Substitutions in a minibinder against a Saccharospirillaceae SpoIIAA family protein

Target, a SpoIIAA family protein from Saccharospirillaceae (possibly a single domain): MAKGDIALKLPERFDFNHYQTFTDDYQKALGNGSVTRLVLDFSTVVYLDSSAIGMINMMYKKAKDANKTVCIRGAKGVAYDLLKLANIQKLIPME

Starting binder: QLKRLIKEALDEAKAALEKMSDSKKNKDEAIKKIEKLLDKIDKDEEDLIDSYFEFAFILMELADNNEDDDEVKEVLKIFQKFDKEVIDAILREQ

Predicted structure:
């Protein structure tokens, strides 16, 4: 992990039940002056729904407004497929 | 069949939004955006899957603007009911 990166590890089932936790986590990262990039860690994610995709899009918008970048790491299987279908890769690099 | 399921989800969410009290932040804007999506779907003017994910974003934005609101939570429960079925249908058709 590079200097200025903060990793947000996502749960196995990333859905609306995690709205508050995810929002609190990324808002804290966006308020941290030492952070320049948010890394969404999908390494354990096996399921996400459209709520989660919506939450990711909203986080991206807020990160852009705060002049911070975002990337996704470790997305695989169905989670990767859904992210691609939602065109997330057009906004957020998937590494 | 995916088109019909997605339209049903949008229609049900819109109906629930219309019943909410007028004090909710961005309620009318969300309704207008959903109406615009429904029109695009009827005219085949936008990718159906793109429209559905845009709908999800509209609802997440509404939740962000009305933190811990019980009426907004009820709309989100309606959405979650459809979302599992829609996601399953999207994956099956790919």
């Amino acid at each position: 992990m590079a200097k200025g990166d903060i990793a947000l590890k996502l749960p196995e089932r990333f859905d609306f039940n995690h709205y508050q936790t995810f929002t609190d986590d990324y808002q804290k990262a966006l308020g941290n002056g030492s952070v320049t990039r948010l890394v969404l860690d999908f390494s354990t994610v096996v399921y996400l729904d459209s709520s989660a995709i919506g939450m990711i899009n909203m986080m991206y918008k807020k990160a852009k407004d705060a002049n911070k970048t975002v990337c996704i790491r470790g997305a695989k299987g169905v989670a990767y497929d859904l992210l691609k279908l939602a065109n997330i890769q057009k906004l957020i690099p998937m590494e | 069949q995916l088109k019909r399921l997605i339209k049903e989800a949008l229609d049900e969410a819109k109906a629930a939004l219309e019943k909410m009290s007028d004090s909710k932040k961005n309620k009318d804007e969300a309704i207008k955006k959903i109406e615009k999506l429904l029109d695009k779907i009827d005219k085949d003017e936008e990718d159906l899957i793109d429209s559905y994910f845009e709908f999800a974003f509209i609802l997440m934005e509404l939740a962000d603007n009305n933190e811990d609101d019980d009426e907004v939570k009820e709309v989100l429960k309606i959405f979650q009911k459809f979302d599992k079925e829609v996601i399953d249908a999207i994956l099956r058709e790919q």

All structures and binding effects described here are computed, not measured.

1. Y52S/F53L/E67D. In binder helix 3, Y52 rests on target S50, and F53 on target S50, I53 and A86; loop residue E67 grazes target Q20. Computed binding goes down sharply. L53 keeps its predecessor's partners, but S52 scarcely reaches S50, D67 has no stable contact, and binder D50 loses its hydrogen bond to target N87. Shrinking two adjacent aromatic residues may leave the surface poorly covered.

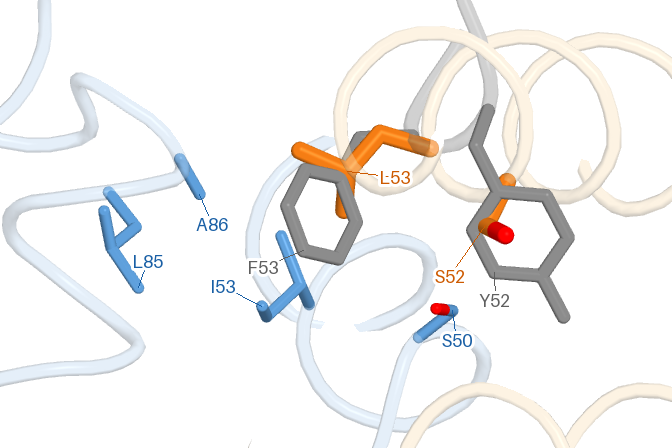
F53L and Y52S near target S50, I53, L85 and A86, with old side chains in gray, new ones in orange and target residues in blue. The close-ups each come from a single predicted structure, whose polar contacts are dashed; some don't hold up in repeat predictions, and the text doesn't count them.

2. A56L/F57H/L91H. Helix 3 residue A56 lies against target S50, F57 against target N57 and M58, and helix 4 residue L91 against target V78 and L82. The calculation strongly disfavors the variant. No reliable pose emerges, so any explanation is tentative: leucine may crowd S50, while the histidines bring polarity to formerly nonpolar side chains.

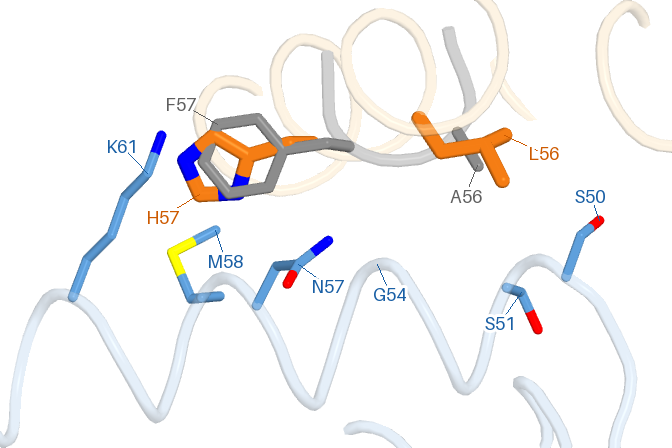
F57H and A56L with target S50, S51, G54, N57, M58 and K61.

3. A56Q/Q80K. Binder A56 contacts target S50, and Q80, in helix 4, contacts target F16. Computed binding falls steeply. Q56 hydrogen-bonds to S50 and K80 forms a salt bridge with target D15, but binder F79 loses target S51. The new polar bonds may not repay the cost of fitting a longer side chain at position 56.

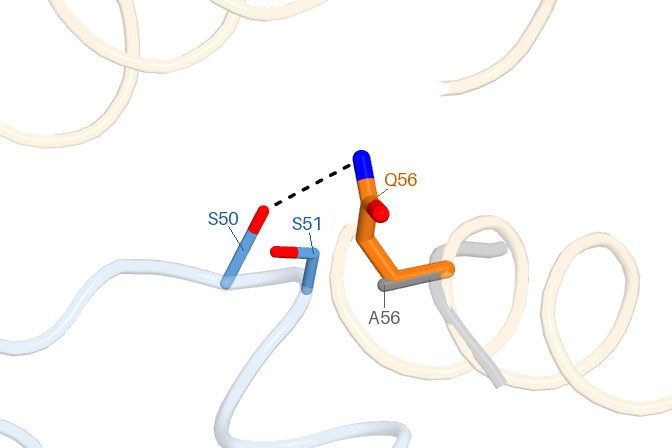
A56Q beside target S50 and S51.

4. M60H/D64N. M60, in helix 3, spans target F16, S51, G54 and M55. Loop residue D64 touches target M58, makes a backbone hydrogen bond with target Y19 and pairs with target K62. This variant is strongly disfavored by the calculation. H60 gains Y19 and a hydrogen bond to the S51 backbone but loses F16; N64 retains only M58. Weaker nonpolar packing and the lost salt bridge could both contribute.

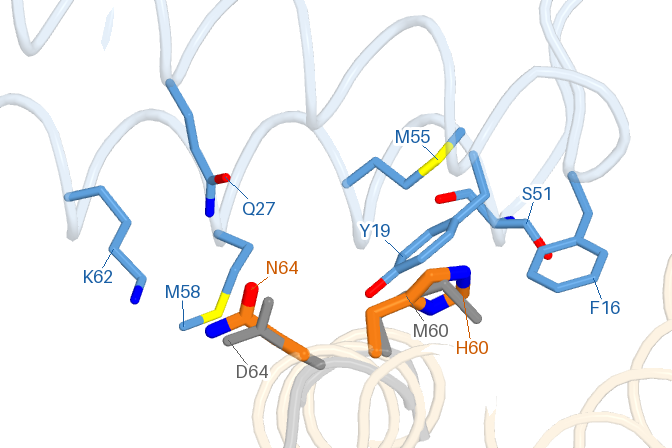
M60H and D64N among target F16, Y19, Q27, S51, M55, M58 and K62.

5. M60N/A63Y/F79N. Binder M60 covers the target patch around F16 and M55, A63 in helix 3 brushes target Y19, and F79 in helix 4 lies on target S50 and S51. Computed binding goes down. Y63 reaches F16 and Y19, and the asparagines hydrogen-bond to S50 or S51, but position 60 loses F16 and M55. Small polar groups probably replace this packing poorly.

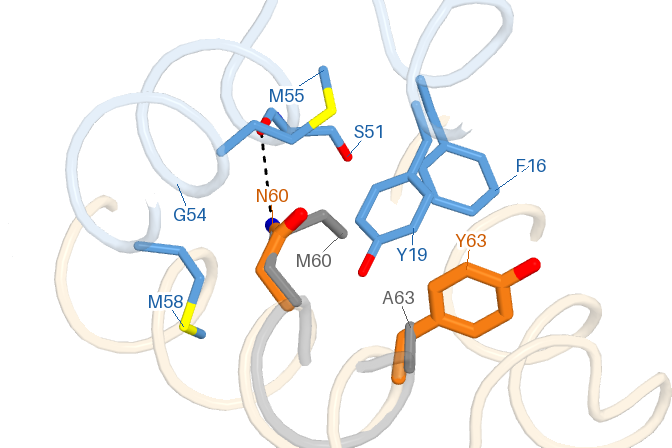
M60N and A63Y with target F16, Y19, S51, G54, M55 and M58.

6. D64E/F79W. Binder D64 engages target Y19, M58 and K62, while F79 covers target S50 and S51. Computed binding is essentially unchanged, and the starting sequence remains the working design. E64 preserves the K62 salt bridge; W79 keeps both serines and hydrogen-bonds to S50. Retaining the charge and a large aromatic face plausibly explains the tolerance.

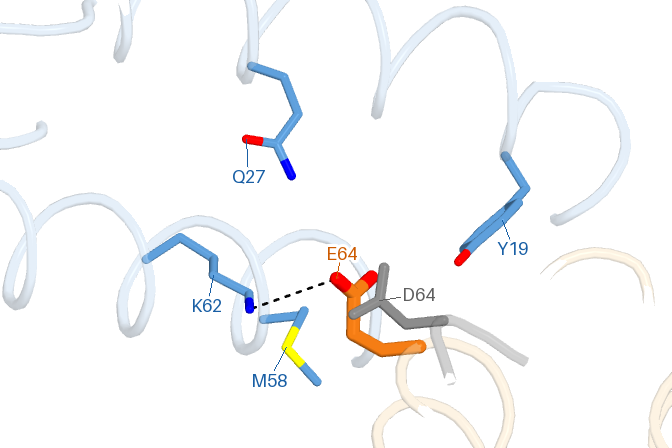
D64E near target Y19, Q27, M58 and K62.

7. D50E/F57V/L91G. In helix 3, D50 hydrogen-bonds to target N87 and F57 meets target N57 and M58; binder L91 meets target V78 and L82. The calculation disfavors this combination. E50 keeps the hydrogen bond, but V57 loses M58 and G91 makes no lasting contact. Binder I87 also leaves L82, so reduced hydrophobic coverage is a likely cause.

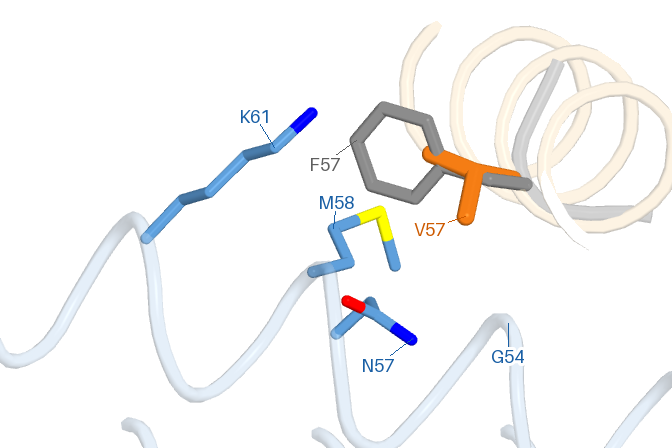
F57V with target G54, N57, M58 and K61.

8. L76F/Q94L. Helix 4 residue L76 touches target F16, and the binder's terminal Q94 touches target L85. Computed binding holds about level, and neither substitution is kept. F76 stays on F16, while L94 contacts target D81 as well as L85. The added hydrophobic surface appears to offer little here.

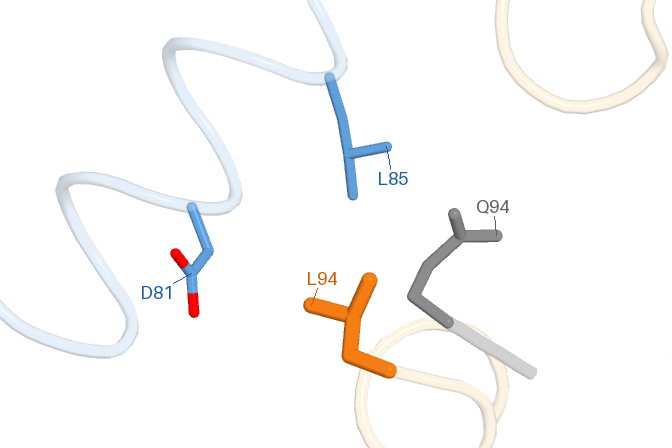
Q94L beside target D81 and L85.

9. E61P/K73M/I87L. E61, in helix 3, forms a salt bridge with target K61. In helix 4, K73 has no stable partner and I87 contacts target L82. Computed binding goes up, and the variant becomes the working design. P61 gives up the salt bridge and sits on target M58, M73 reaches target F16, and L87 contacts target D49. Binder I49 and F53 also gain target L85. Broader nonpolar packing may be responsible, although no substitution is tested alone.

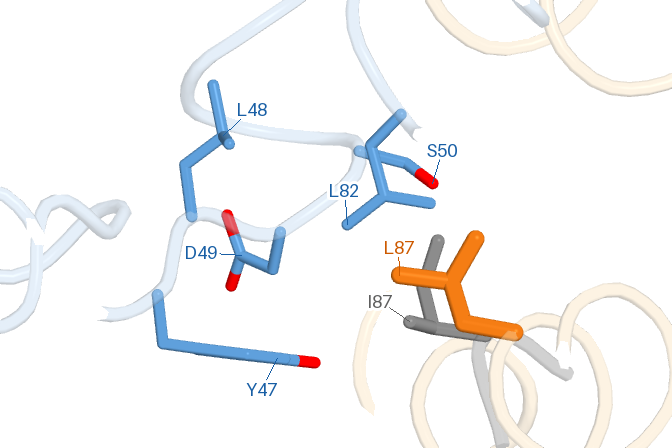
I87L with target Y47, L48, D49, S50 and L82.

10. F53Y/F79Y. Binder F53 lies against target S50, I53, L85 and A86, and F79 against target S50 and S51. The pair is strongly disfavored by the calculation. The complex has no dependable pose. Each ring gains only a hydroxyl, which may be hard to accommodate, particularly among the nonpolar neighbors of position 53.

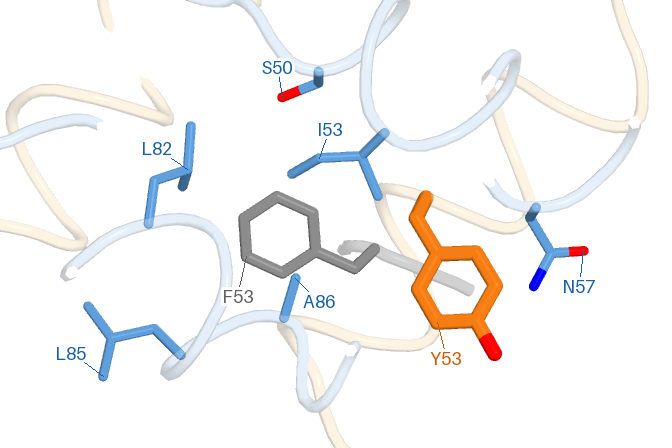
F53Y among target S50, I53, N57, L82, L85 and A86.

11. F79M/L87A. Both sites are in helix 4, where F79 covers target S50 and S51 and L87 touches target D49. Computed binding drops markedly. M79 retains only S51, A87 contacts target Y47 instead, and binder P61 loses target M58. The smaller side chains probably fit less closely around target D49 and S50.

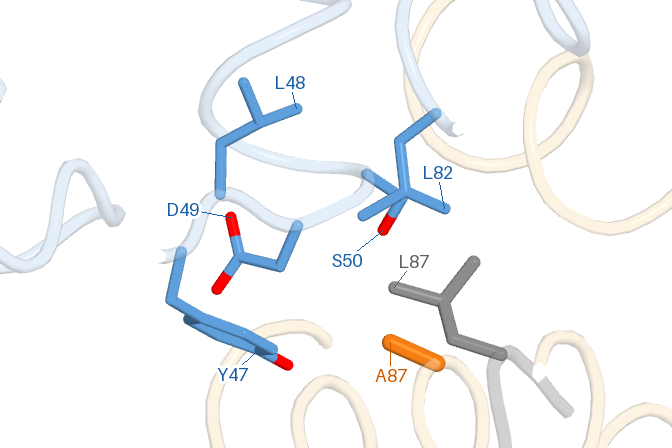
L87A with target Y47, L48, D49, S50 and L82.

12. I49L/F79N. Helix 3 residue I49 rests on target L85, and binder F79 on target S50 and S51. The calculation disfavors the variant by a wide margin. L49 hardly reaches L85, N79 hydrogen-bonds to both serines, and binder A63 loses target F16 and Y19. As in variant 5, hydrogen bonds seem a poor exchange for the ring.

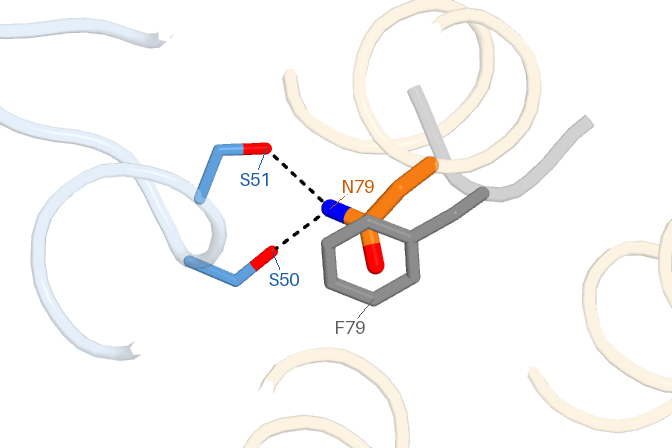
F79N beside target S50 and S51.

13. I49T/L76G. Binder I49 contacts target L85, and L76 contacts target F16. The variant is favored by the calculation and becomes the working design. T49 keeps L85, whereas G76 only skims F16. Binder Y52 gains packing and a backbone hydrogen bond at target S50, and F53 gains target L82, although binder D50 loses its bond to target N87. Smaller side chains may let the helices settle differently, but the separate contributions are unresolved.

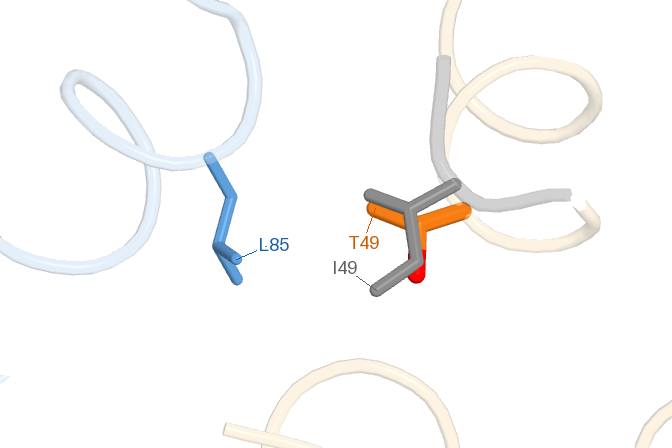
I49T beside target L85.

14. A56N/L87Y. Binder A56 sits on target S50, and L87 now touches target Y47, D49 and L82. Computed binding goes down substantially. The pose shifts: N56 hydrogen-bonds to S50 and S51, and Y87 bonds to the S50 backbone and contacts L82 and L85. Binder T49 and F53 both lose target L85. The larger side chains appear to displace the binder.

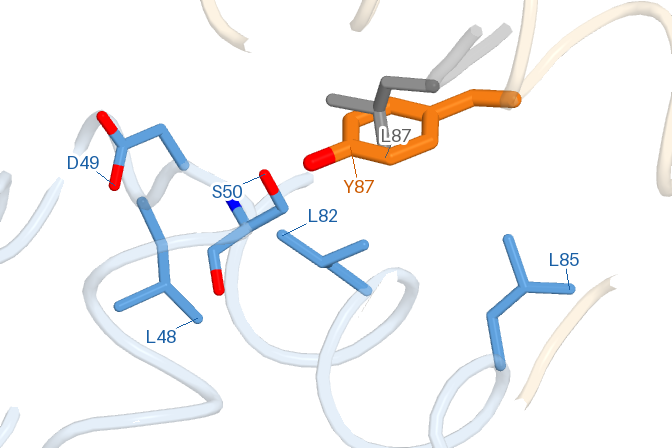
L87Y with target L48, D49, S50, L82 and L85, the old binder laid onto the new pose.

15. F79D/I90T. In helix 4, F79 now contacts target F16, S50 and S51, while I90 grazes target L82 and L85. The calculation strongly disfavors these substitutions. No pose can be assigned with confidence. Aspartate removes the ring and brings negative charge near target D49, making it the likelier, though unproven, cause.

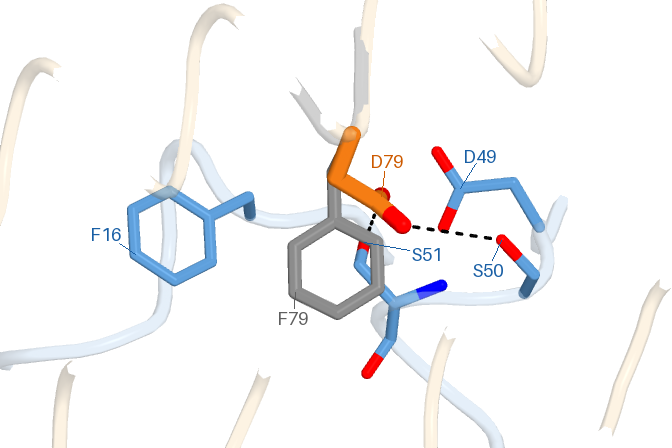
F79D near target F16, D49, S50 and S51.

16. Y52F/I90L. Binder Y52 lies on target S50 and hydrogen-bonds to its backbone; I90 lightly touches target L82 and L85. Computed binding shows no appreciable change, so the working design stands. F52 keeps the packing without the hydrogen bond, L90 just reaches L82, and binder F82 gains S50. The tyrosine hydroxyl therefore seems dispensable.

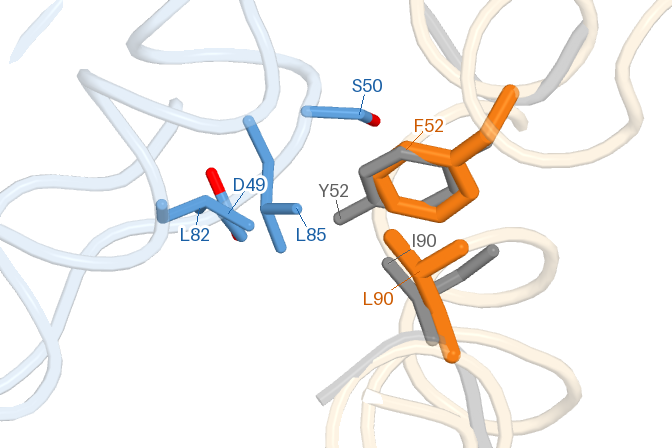
Y52F and I90L with target D49, S50, L82 and L85.

17. I31V/R92A/Q94S. Neither I31 in helix 2 nor R92 in helix 4 has a stable target contact; binder Q94 touches target L85 and hydrogen-bonds to target D81. Computed binding declines sharply. S94 keeps only L85, binder F53 loses target L82, and binder A63 loses target F16. These changes do not readily explain so large an effect.

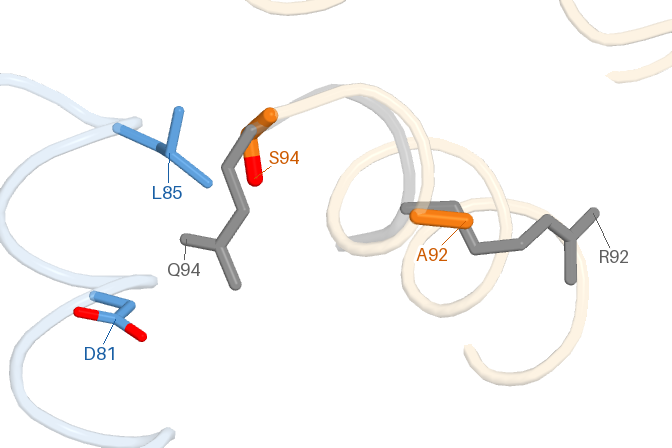
Q94S and R92A with target D81 and L85.

18. A63S/F79L/Q80L. Binder A63 contacts target F16 and Y19, F79 covers target F16, S50 and S51, and Q80 brushes target N17. The variant is heavily disfavored by the calculation. S63 keeps the alanine's contacts and L80 gains target D15 and F16, but L79 loses S50, binder P61 loses target M58, and binder V75 loses F16. Removing the ring at position 79 may again loosen the fit.

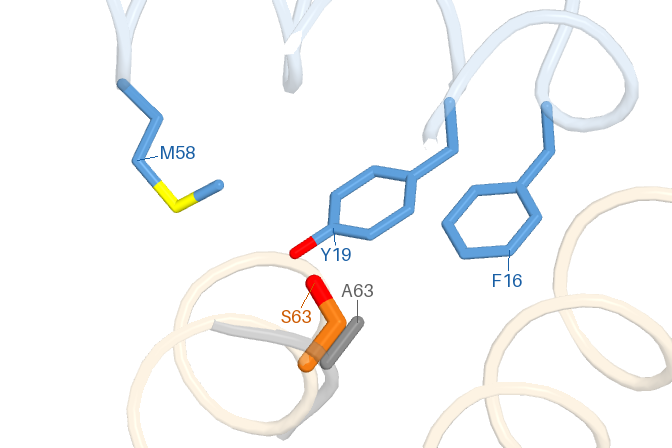
A63S near target F16, Y19 and M58.

The best design overall is variant 13, which carries I49T/E61P/K73M/L76G/I87L and is predicted to bind better than the starting sequence, with a confidently modelled interface.

Final binder: QLKRLIKEALDEAKAALEKMSDSKKNKDEAIKKIEKLLDKIDKDEEDLTDSYFEFAFILMPLADNNEDDDEVMEVGKIFQKFDKEVLDAILREQ

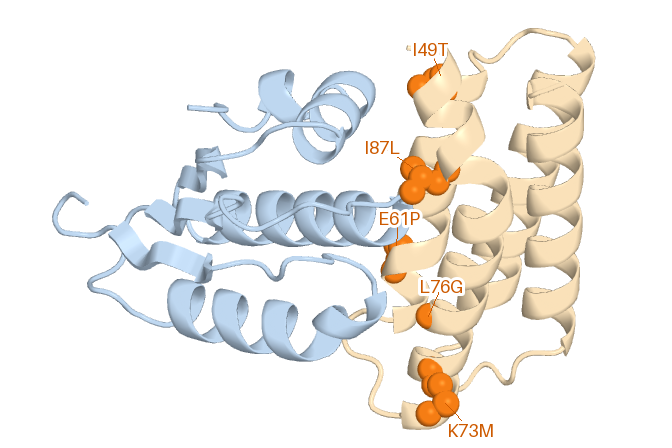
The final complex, with the target in pale blue, the binder in pale orange and side chains that differ from the start as orange spheres.

The predictions favor close, mostly nonpolar packing from binder helices 3 and 4, although every variant combines substitutions and the preferences are therefore inferred. Around target S50 and S51, they favor a small residue at binder position 56 and aromatic rings at 52 and 79. Tyrosine or phenylalanine serves at 52, and phenylalanine or tryptophan at 79. Binder D83 hydrogen-bonds to S50 despite lying near target D49, and is never varied.

The target surface formed by F16, Y19, M55 and M58 suits binder M60, supported by P61, A63, V72 and V75, with an acidic residue at 64 facing target K62. Position 76 needs no bulk. Toward target I53, N57, L82 and L85, the calculation favors phenylalanine at binder positions 53 and 57, leucine at 87 and threonine at 49, with Q94 reaching target D81.

The predictions argue against enlarging position 56, placing polar residues at 60, using smaller or charged residues at 79, and converting 53 and 79 to tyrosine together. Added hydrogen bonds to target S50 and S51 repeatedly fail to raise computed binding when they come at the expense of close packing.